Researcher: The target is a bacterial DUF3127 domain-containing protein, or one domain of it: METKILKVVRQGEAFGVQSSKTENGTIQKCNIVLREMGGSKFENEYVCAMLGNLAACRFYEGDVVAATLRFSTHEYQNQVFQEILCTDIVKLNK

The starting binder is an antibody Fv: VH: QITLKESGPTLVKPTQTLTLTCTFSGFSLDDEEGFNSWIRQPPGKALEWLASILSNDKKSYNPSLKSRLTVTKDTSKNQVVLTMTNMDPVDTATYYCARTYRNFFLYWGQGTLVTVSS VL: DIQMTQSPSSLSTSVGDRVTITCRASQDIDYELAWYQQKPGKAPKLLIYDAFNLLSGVASRFSGSGSGTDFTFTISSLQPEDVATYFCQQKLGEPYTFGQGTKLEIK

In silico complex, binder last:
Amino acid sequence: METKILKVVRQGEAFGVQSSKTENGTIQKCNIVLREMGGSKFENEYVCAMLGNLAACRFYEGDVVAATLRFSTHEYQNQVFQEILCTDIVKLNK
Amino acid sequence: QITLKESGPTLVKPTQTLTLTCTFSGFSLDDEEGFNSWIRQPPGKALEWLASILSNDKKSYNPSLKSRLTVTKDTSKNQVVLTMTNMDPVDTATYYCARTYRNFFLYWGQGTLVTVSS
Amino acid sequence: DIQMTQSPSSLSTSVGDRVTITCRASQDIDYELAWYQQKPGKAPKLLIYDAFNLLSGVASRFSGSGSGTDFTFTISSLQPEDVATYFCQQKLGEPYTFGQGTKLEIK
Repeated sequence: METKILKVVRQGEAFGVQSSKTENGTIQKCNIVLREMGGSKFENEYVCAMLGNLAACRFYEGDVVAATLRFSTHEYQNQVFQEILCTDIVKLNK
Repeated sequence: QITLKESGPTLVKPTQTLTLTCTFSGFSLDDEEGFNSWIRQPPGKALEWLASILSNDKKSYNPSLKSRLTVTKDTSKNQVVLTMTNMDPVDTATYYCARTYRNFFLYWGQGTLVTVSS
Repeated sequence: DIQMTQSPSSLSTSVGDRVTITCRASQDIDYELAWYQQKPGKAPKLLIYDAFNLLSGVASRFSGSGSGTDFTFTISSLQPEDVATYFCQQKLGEPYTFGQGTKLEIK
């Protein structure tokens, strides 16, 4: 996992993903797009998932955040899925 | 290897109740990462999601059909069962069961055509 | 309900041609879209998840792009075995809904 200082490009609405791990049968998820802050026109962008309580947090375009990202692969039923998970995120003052 | 197979009647009369069974192998209904769903495809039309059942027995149904649908599972038999009441000719379709992961349908059965006519 | 409008409804083209299929959602679905291939007489097969991620084992000539409401599925060089119906599915929320499909044929 890596903690990076990134700029919020956008954040999607939270939605439910079906899960047997909760009593209500869903886990909340949202997607957040984060961009590296450099002078290059080729700065990296990440489409990240935020799960559970983090999906309820709101960040706005242009916010500068410290975000902890887990880049991983997950195998399920003989298929491989790529994941970028934002496991922690805080807004920084300008 | 993951397989799913739909079984049940291929011809049903209007007003009758349809019962379809999905028998599967290669995964367990106790697997919390995935769940099982039923989808149908009327001839020449789009696929329509019908119902899903999770490992904790939570069920969800297409709201347009909810009053007519029941989904259940039997973990010991590796089966998921769909019941649909008050069948009508417009319900003629190929019915699929599928293993669902992250809200998409990862593995599908071959499908079974159910014709509803007098 | 989120409606998925797919275009074109059918397409006939030559082996080696670039194929482009579009899918439009009636509301913002972010990246929550999948693409499926259904060959005649067969069950659907997942090709692309989360709008742009190719499922492992799927040929690299297939790709997806887009976000929000407008999505594109591309075959970079059509092969004979690609004759099928292709359709999108939104996975943002229940009821999960599908495009009506694009039937792809070879001239």

Where does it sit?

Modeller: Across target strands carrying F15 to Q18, K29 to V33 and H74 to E83, with their neighboring loops. All structures and binding effects here come from computation, not experiment. H: and L: mark the binder's heavy and light chains, each numbered sequentially, and target residues have no prefix.

Researcher: What does the first step, H:N103->Q/L:Y31->F, do?

Modeller: H:N103 in CDR-H3 grazes G16, V17 and Q18, while L:Y31 in CDR-L1 hydrogen-bonds to R10 and rests against it, V33 and V47. The pair is computed to be favorable and becomes the current lead. Glutamine settles against V17, and phenylalanine trades R10 for N31. Closer packing may explain the gain, but neither mutation is isolated.

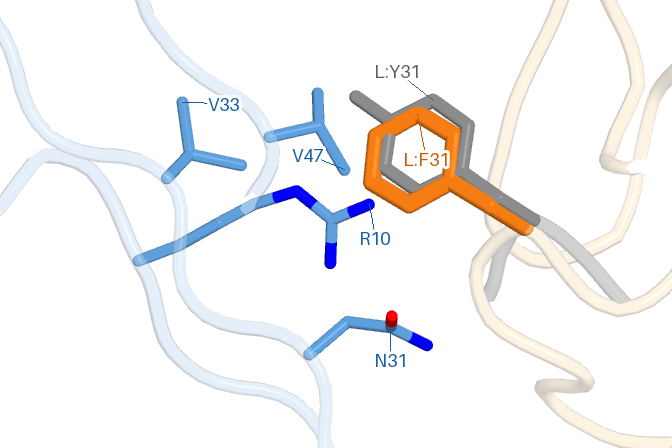
L:Y31->F near R10, N31, V33 and V47, with the old side chain gray, the new one orange and target residues blue. Throughout, dashed lines are the polar contacts of just the one model drawn; the text counts only contacts that most of the models share.

Researcher: And L:E32->M/L:S56->Q?

Modeller: L:E32 forms a salt bridge with K29, hydrogen-bonds to N31 and touches F15. L:S56 in CDR-L2 bonds to Q79 and the V80 backbone. This variant is predicted to bind much more weakly and is dropped. Methionine keeps only F15, whereas position L:56 retains its partners, so the lost charge pairing is the likelier cause.

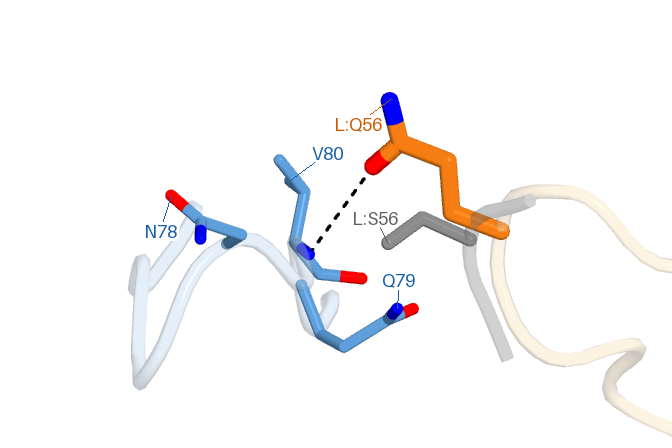
L:S56->Q beside N78, Q79 and V80.

Researcher: What about H:Q103->S/L:E94->L?

Modeller: H:Q103 lies against V17, and L:E94 in CDR-L3 hydrogen-bonds to Q18. The result is predicted to bind more tightly, so both mutations carry forward. Serine hardly reaches V17, while leucine rests on Q18. Leucine may cover that surface without the cost of stripping water from a charge, though serine could also contribute.

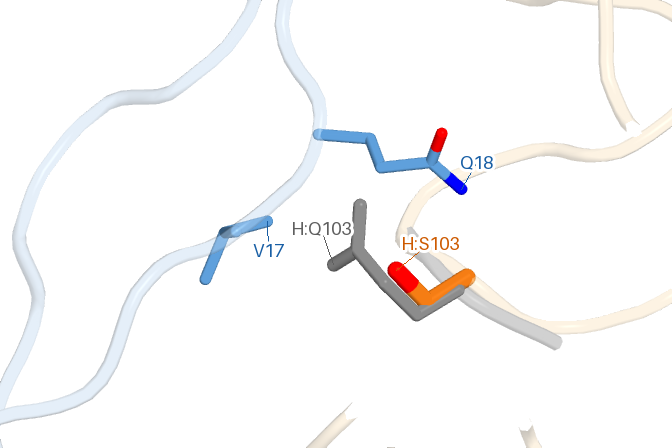
H:Q103->S beside V17 and Q18.

Researcher: How does H:F104->M/L:F31->Y fare?

Modeller: In the current lead, H:F104 has no lasting target contact, and L:F31 touches N31, V33 and V47. The step is computed to be favorable and gives the next current lead. Methionine brushes F81, and tyrosine regains its R10 hydrogen bond as L:S67 loses its own. A more flexible CDR-H3 side chain or the restored hydroxyl could be responsible.

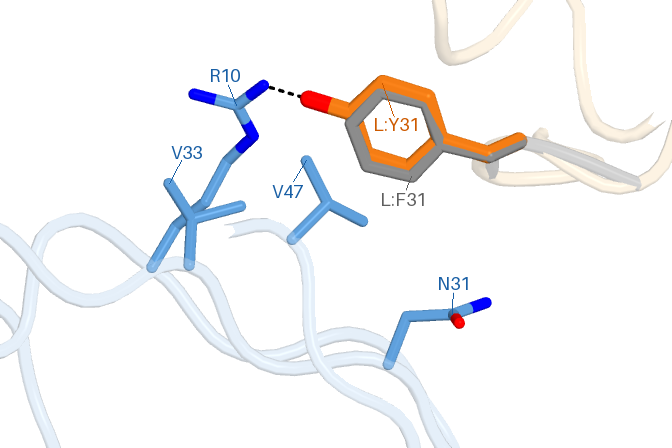
L:F31->Y with R10, N31, V33 and V47.

Researcher: And H:Y101->F/L:Y31->F?

Modeller: H:Y101 in CDR-H3 hydrogen-bonds to H74 and lies against Y76 and F81, while L:Y31 bonds to R10 and covers V33 and V47. Predicted binding is about the same, so the tyrosines stay. The phenylalanines keep that packing and also lean on H74 and N31, respectively, suggesting that the rings matter more than the hydroxyls.

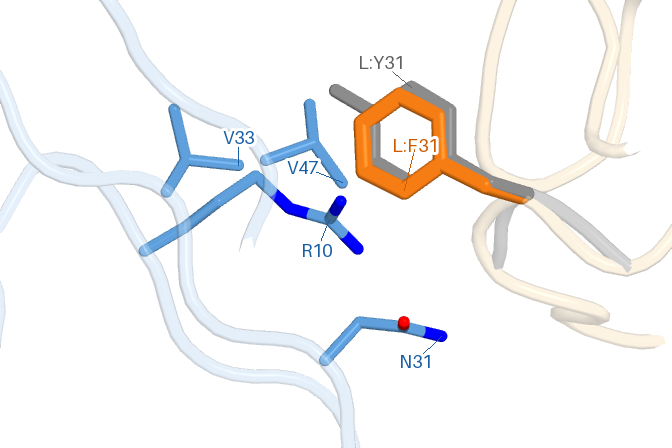
L:Y31->F with R10, N31, V33 and V47.

Researcher: What happens with H:Y101->F/H:S103->Q?

Modeller: H:Y101 again starts against H74, Y76 and F81, and H:S103 skims V17. The pair is computed to be neutral and is not kept. Phenylalanine preserves the aromatic contacts, and glutamine meets V17 and bonds to the Q18 backbone. Ordering a longer side chain may cost what those contacts earn.

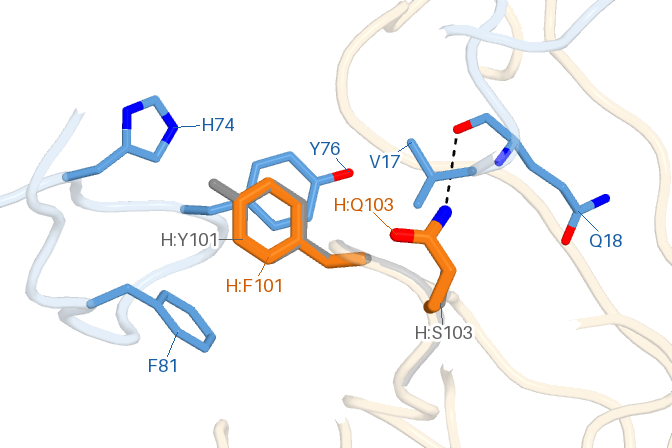
H:Y101->F/H:S103->Q among V17, Q18, H74, Y76 and F81.

Researcher: What about H:R99->H/L:S56->R?

Modeller: H:R99 in CDR-H3 hydrogen-bonds to Y76, and L:S56 engages Q79 and V80. Computed binding is essentially unchanged, and the current lead stands. Histidine bonds to and rests against Y76, while the new arginine forms a salt bridge with E75. Losses elsewhere, H:D31 with Q77 and L:L55 with F81, may offset the additions.

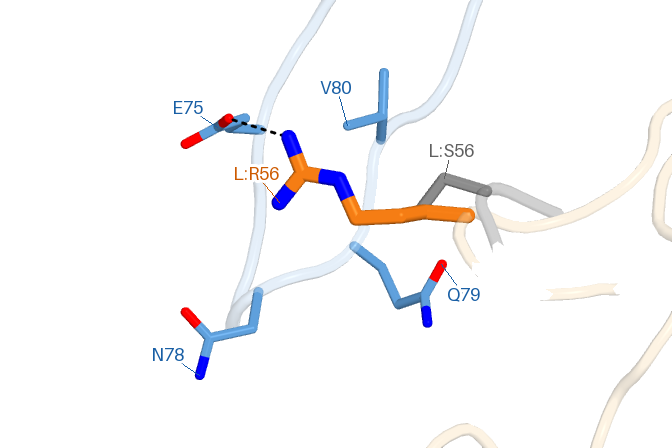
L:S56->R near E75, N78, Q79 and V80.

Researcher: And H:Y101->R/L:S56->T?

Modeller: The tyrosine contacts H74, Y76 and F81, and the serine Q79 and V80. This step is computed to be strongly unfavorable and is discarded. Arginine keeps only Y76, and H:D31 lets go of Y76 and Q77, while L:T56 still bonds to Q79 and V80. A flexible, charged side chain probably fits this aromatic patch poorly.

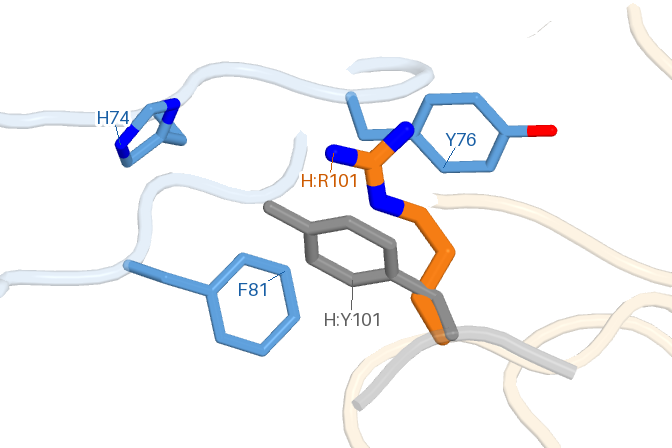
H:Y101->R beside H74, Y76 and F81.

Researcher: How does H:D31->N/L:L55->V compare?

Modeller: H:D31 in CDR-H1 hydrogen-bonds to Y76 and Q77, and L:L55 in CDR-L2 sits against Q79 and F81. The variant is predicted to bind more weakly, so neither mutation stays. Asparagine only grazes Y76 and Q77, and valine scarcely reaches Q79. The neutral amide may accept hydrogen bonds less well, and the shorter valine may leave a gap.

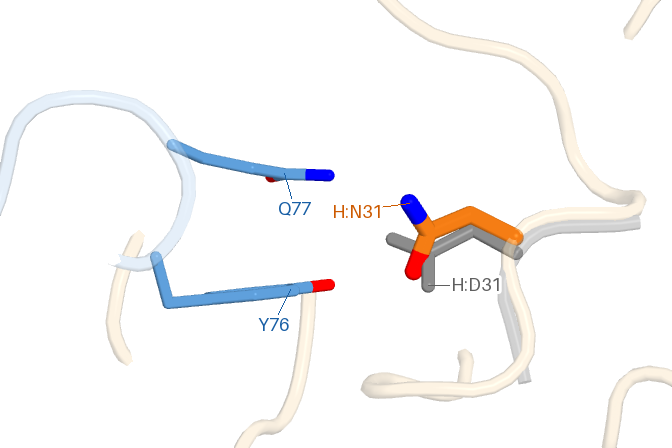
H:D31->N beside Y76 and Q77.

Researcher: And H:Y101->F/L:L55->F?

Modeller: Both old residues touch F81, with H:Y101 also at H74 and Y76, and L:L55 at Q79. The combination is computed to be unfavorable and is set aside. The new rings keep those neighbors, but H:L106 loses Q79 and L:S56 its packing against V80. Since H:Y101->F is tolerated in other pairings, crowding at L:55 is the likelier problem.

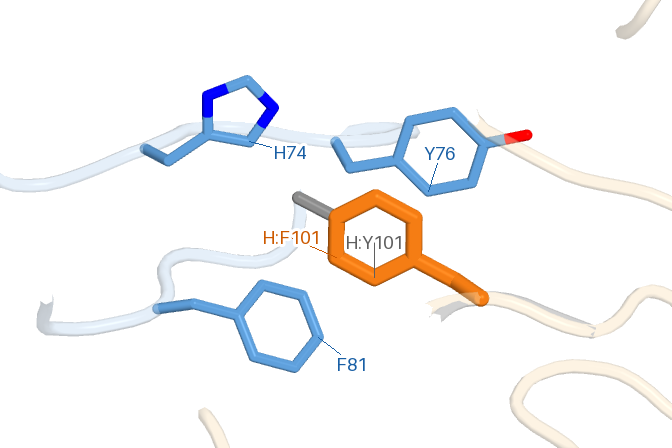
H:Y101->F beside H74, Y76 and F81.

Researcher: What does L:E32->N/L:Y49->S do?

Modeller: L:E32 engages F15, K29 and N31, while framework residue L:Y49 lies against F81 and bonds to the Q82 backbone. This design is predicted to bind far more weakly and is dropped. Asparagine makes only faint contact with N31, as does serine with F81. Removing the salt bridge and the ring could each be costly.

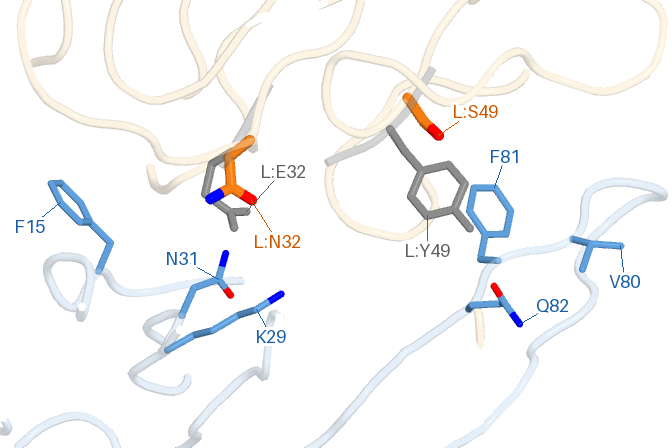
L:E32->N/L:Y49->S among F15, K29, N31, V80, F81 and Q82.

Researcher: What about H:N56->S/L:L92->Y?

Modeller: H:N56 in CDR-H2 bonds to the backbone of S20 and T22, and L:L92 in CDR-L3 touches F15. Predicted affinity stays level, leaving the current lead in place. Serine just skims S20, and tyrosine keeps F15. A new salt bridge between H:E33 and K21 may compensate for the lost bonds.

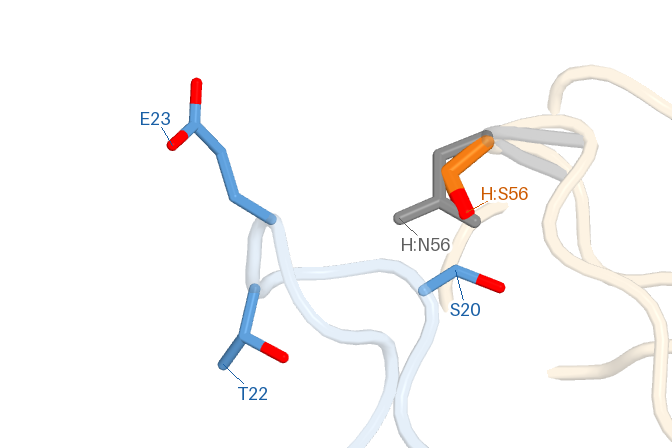
H:N56->S near S20, T22 and E23.

Researcher: And H:F35->T/L:D30->Y?

Modeller: H:F35 in CDR-H1 rests on Q18, and L:D30 in CDR-L1 hydrogen-bonds to N31. The step is computed to be unfavorable and is not adopted. Threonine makes no stable contact, while tyrosine spreads over G12, E13, F15 and N31 and bonds to the E13 backbone. That wider footprint apparently fails to repay the lost Q18 packing and N31 bond.

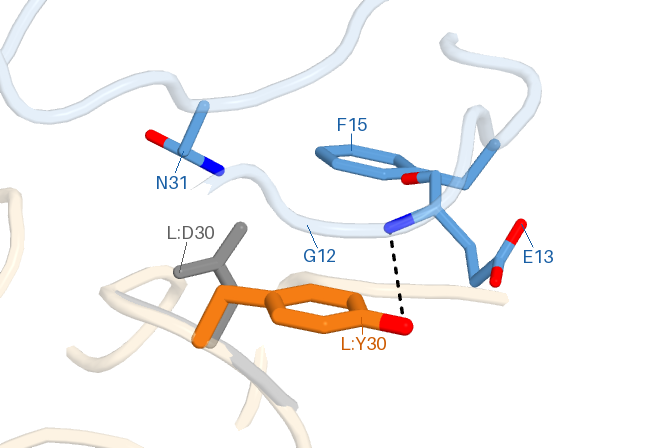
L:D30->Y with G12, E13, F15 and N31.

Researcher: How does H:Y107->L/L:D30->L fare?

Modeller: H:Y107 in CDR-H3 touches Q77 and bonds to its backbone, and L:D30 bonds to N31. The variant is predicted to bind much more weakly, so the current lead holds. H:L107 still touches Q77, and L:L30 meets R10 and N31, but neither side chain can hydrogen-bond. CDR-H1 also loses bonds to H74, Y76 and Q77, which suggests a broader shift in the fit.

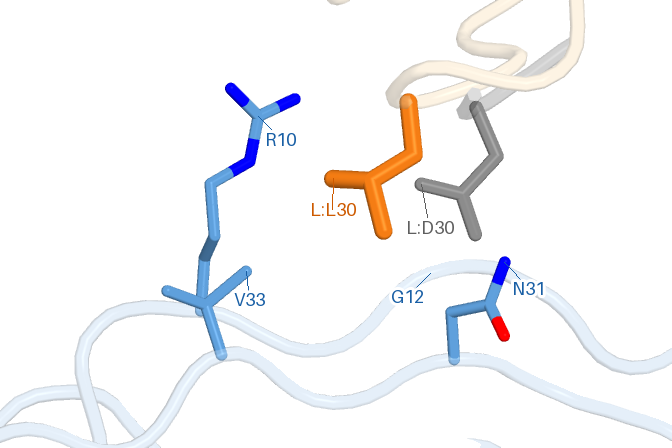
L:D30->L with R10, G12, N31 and V33.

Researcher: And H:F27->L/L:S56->T?

Modeller: H:F27 in CDR-H1 only brushes Q77, and L:S56 bonds to Q79 and the V80 backbone. The pair is computed to make little difference and is not kept. Leucine grazes Y76 and Q77, and threonine lightly touches Q79 and V80. The serine's hydrogen bonds seem dispensable here.

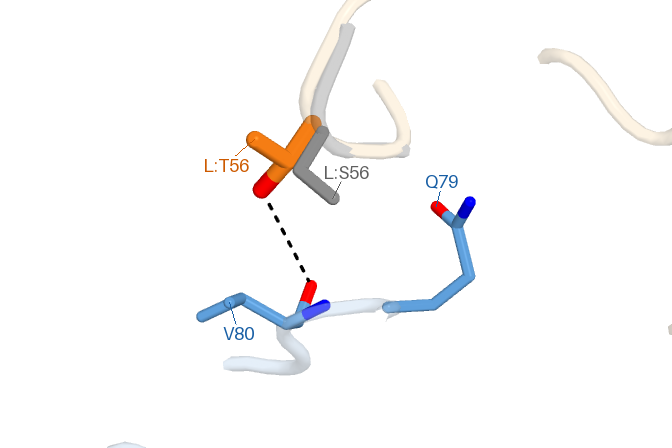
L:S56->T beside Q79 and V80.

Researcher: Which design ranks highest overall?

Modeller: The one from the fourth step, which differs from the start by H:N103->S/H:F104->M/L:E94->L. It is predicted to bind much more tightly than the start, with a confidently modelled interface. Its sequence is: VH: QITLKESGPTLVKPTQTLTLTCTFSGFSLDDEEGFNSWIRQPPGKALEWLASILSNDKKSYNPSLKSRLTVTKDTSKNQVVLTMTNMDPVDTATYYCARTYRSMFLYWGQGTLVTVSS VL: DIQMTQSPSSLSTSVGDRVTITCRASQDIDYELAWYQQKPGKAPKLLIYDAFNLLSGVASRFSGSGSGTDFTFTISSLQPEDVATYFCQQKLGLPYTFGQGTKLEIK

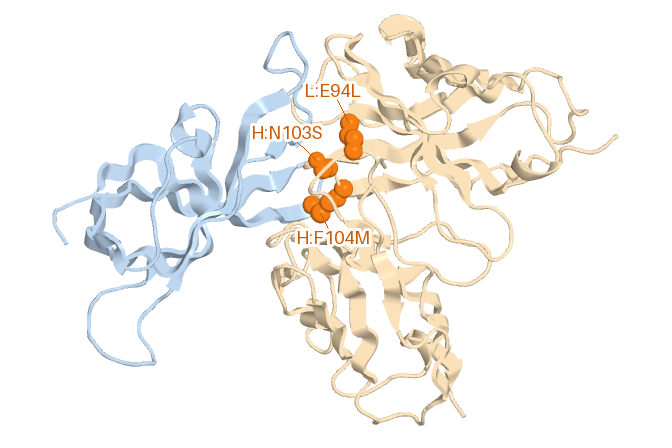
The whole final complex, with the target pale blue, the binder pale orange and the side chains that differ from the start as orange spheres.

Researcher: What does this target want from a binder?

Modeller: With the caution that the mutations come in pairs, the predictions favor aromatic and nonpolar cover over Y76 and F81: tyrosine or phenylalanine at H:101, tyrosine at L:49 and leucine at L:55. Beside that patch, they favor hydrogen bonding from aspartate at H:31 and tyrosine at H:107. Near K29 and N31 they prefer acidic side chains, glutamate at L:32 and aspartate at L:30, with either ring at L:31 covering V33 and V47. Around Q18 they favor nonpolar packing from H:F35 and L:L94.

Positions H:27, H:56, H:99, H:103, L:56 and L:92 appear more forgiving. The predictions argue against neutralizing L:E32, putting arginine at H:101, shrinking or enlarging L:L55, and trading the hydrogen bonds to N31 and the Q77 backbone for extra nonpolar contact.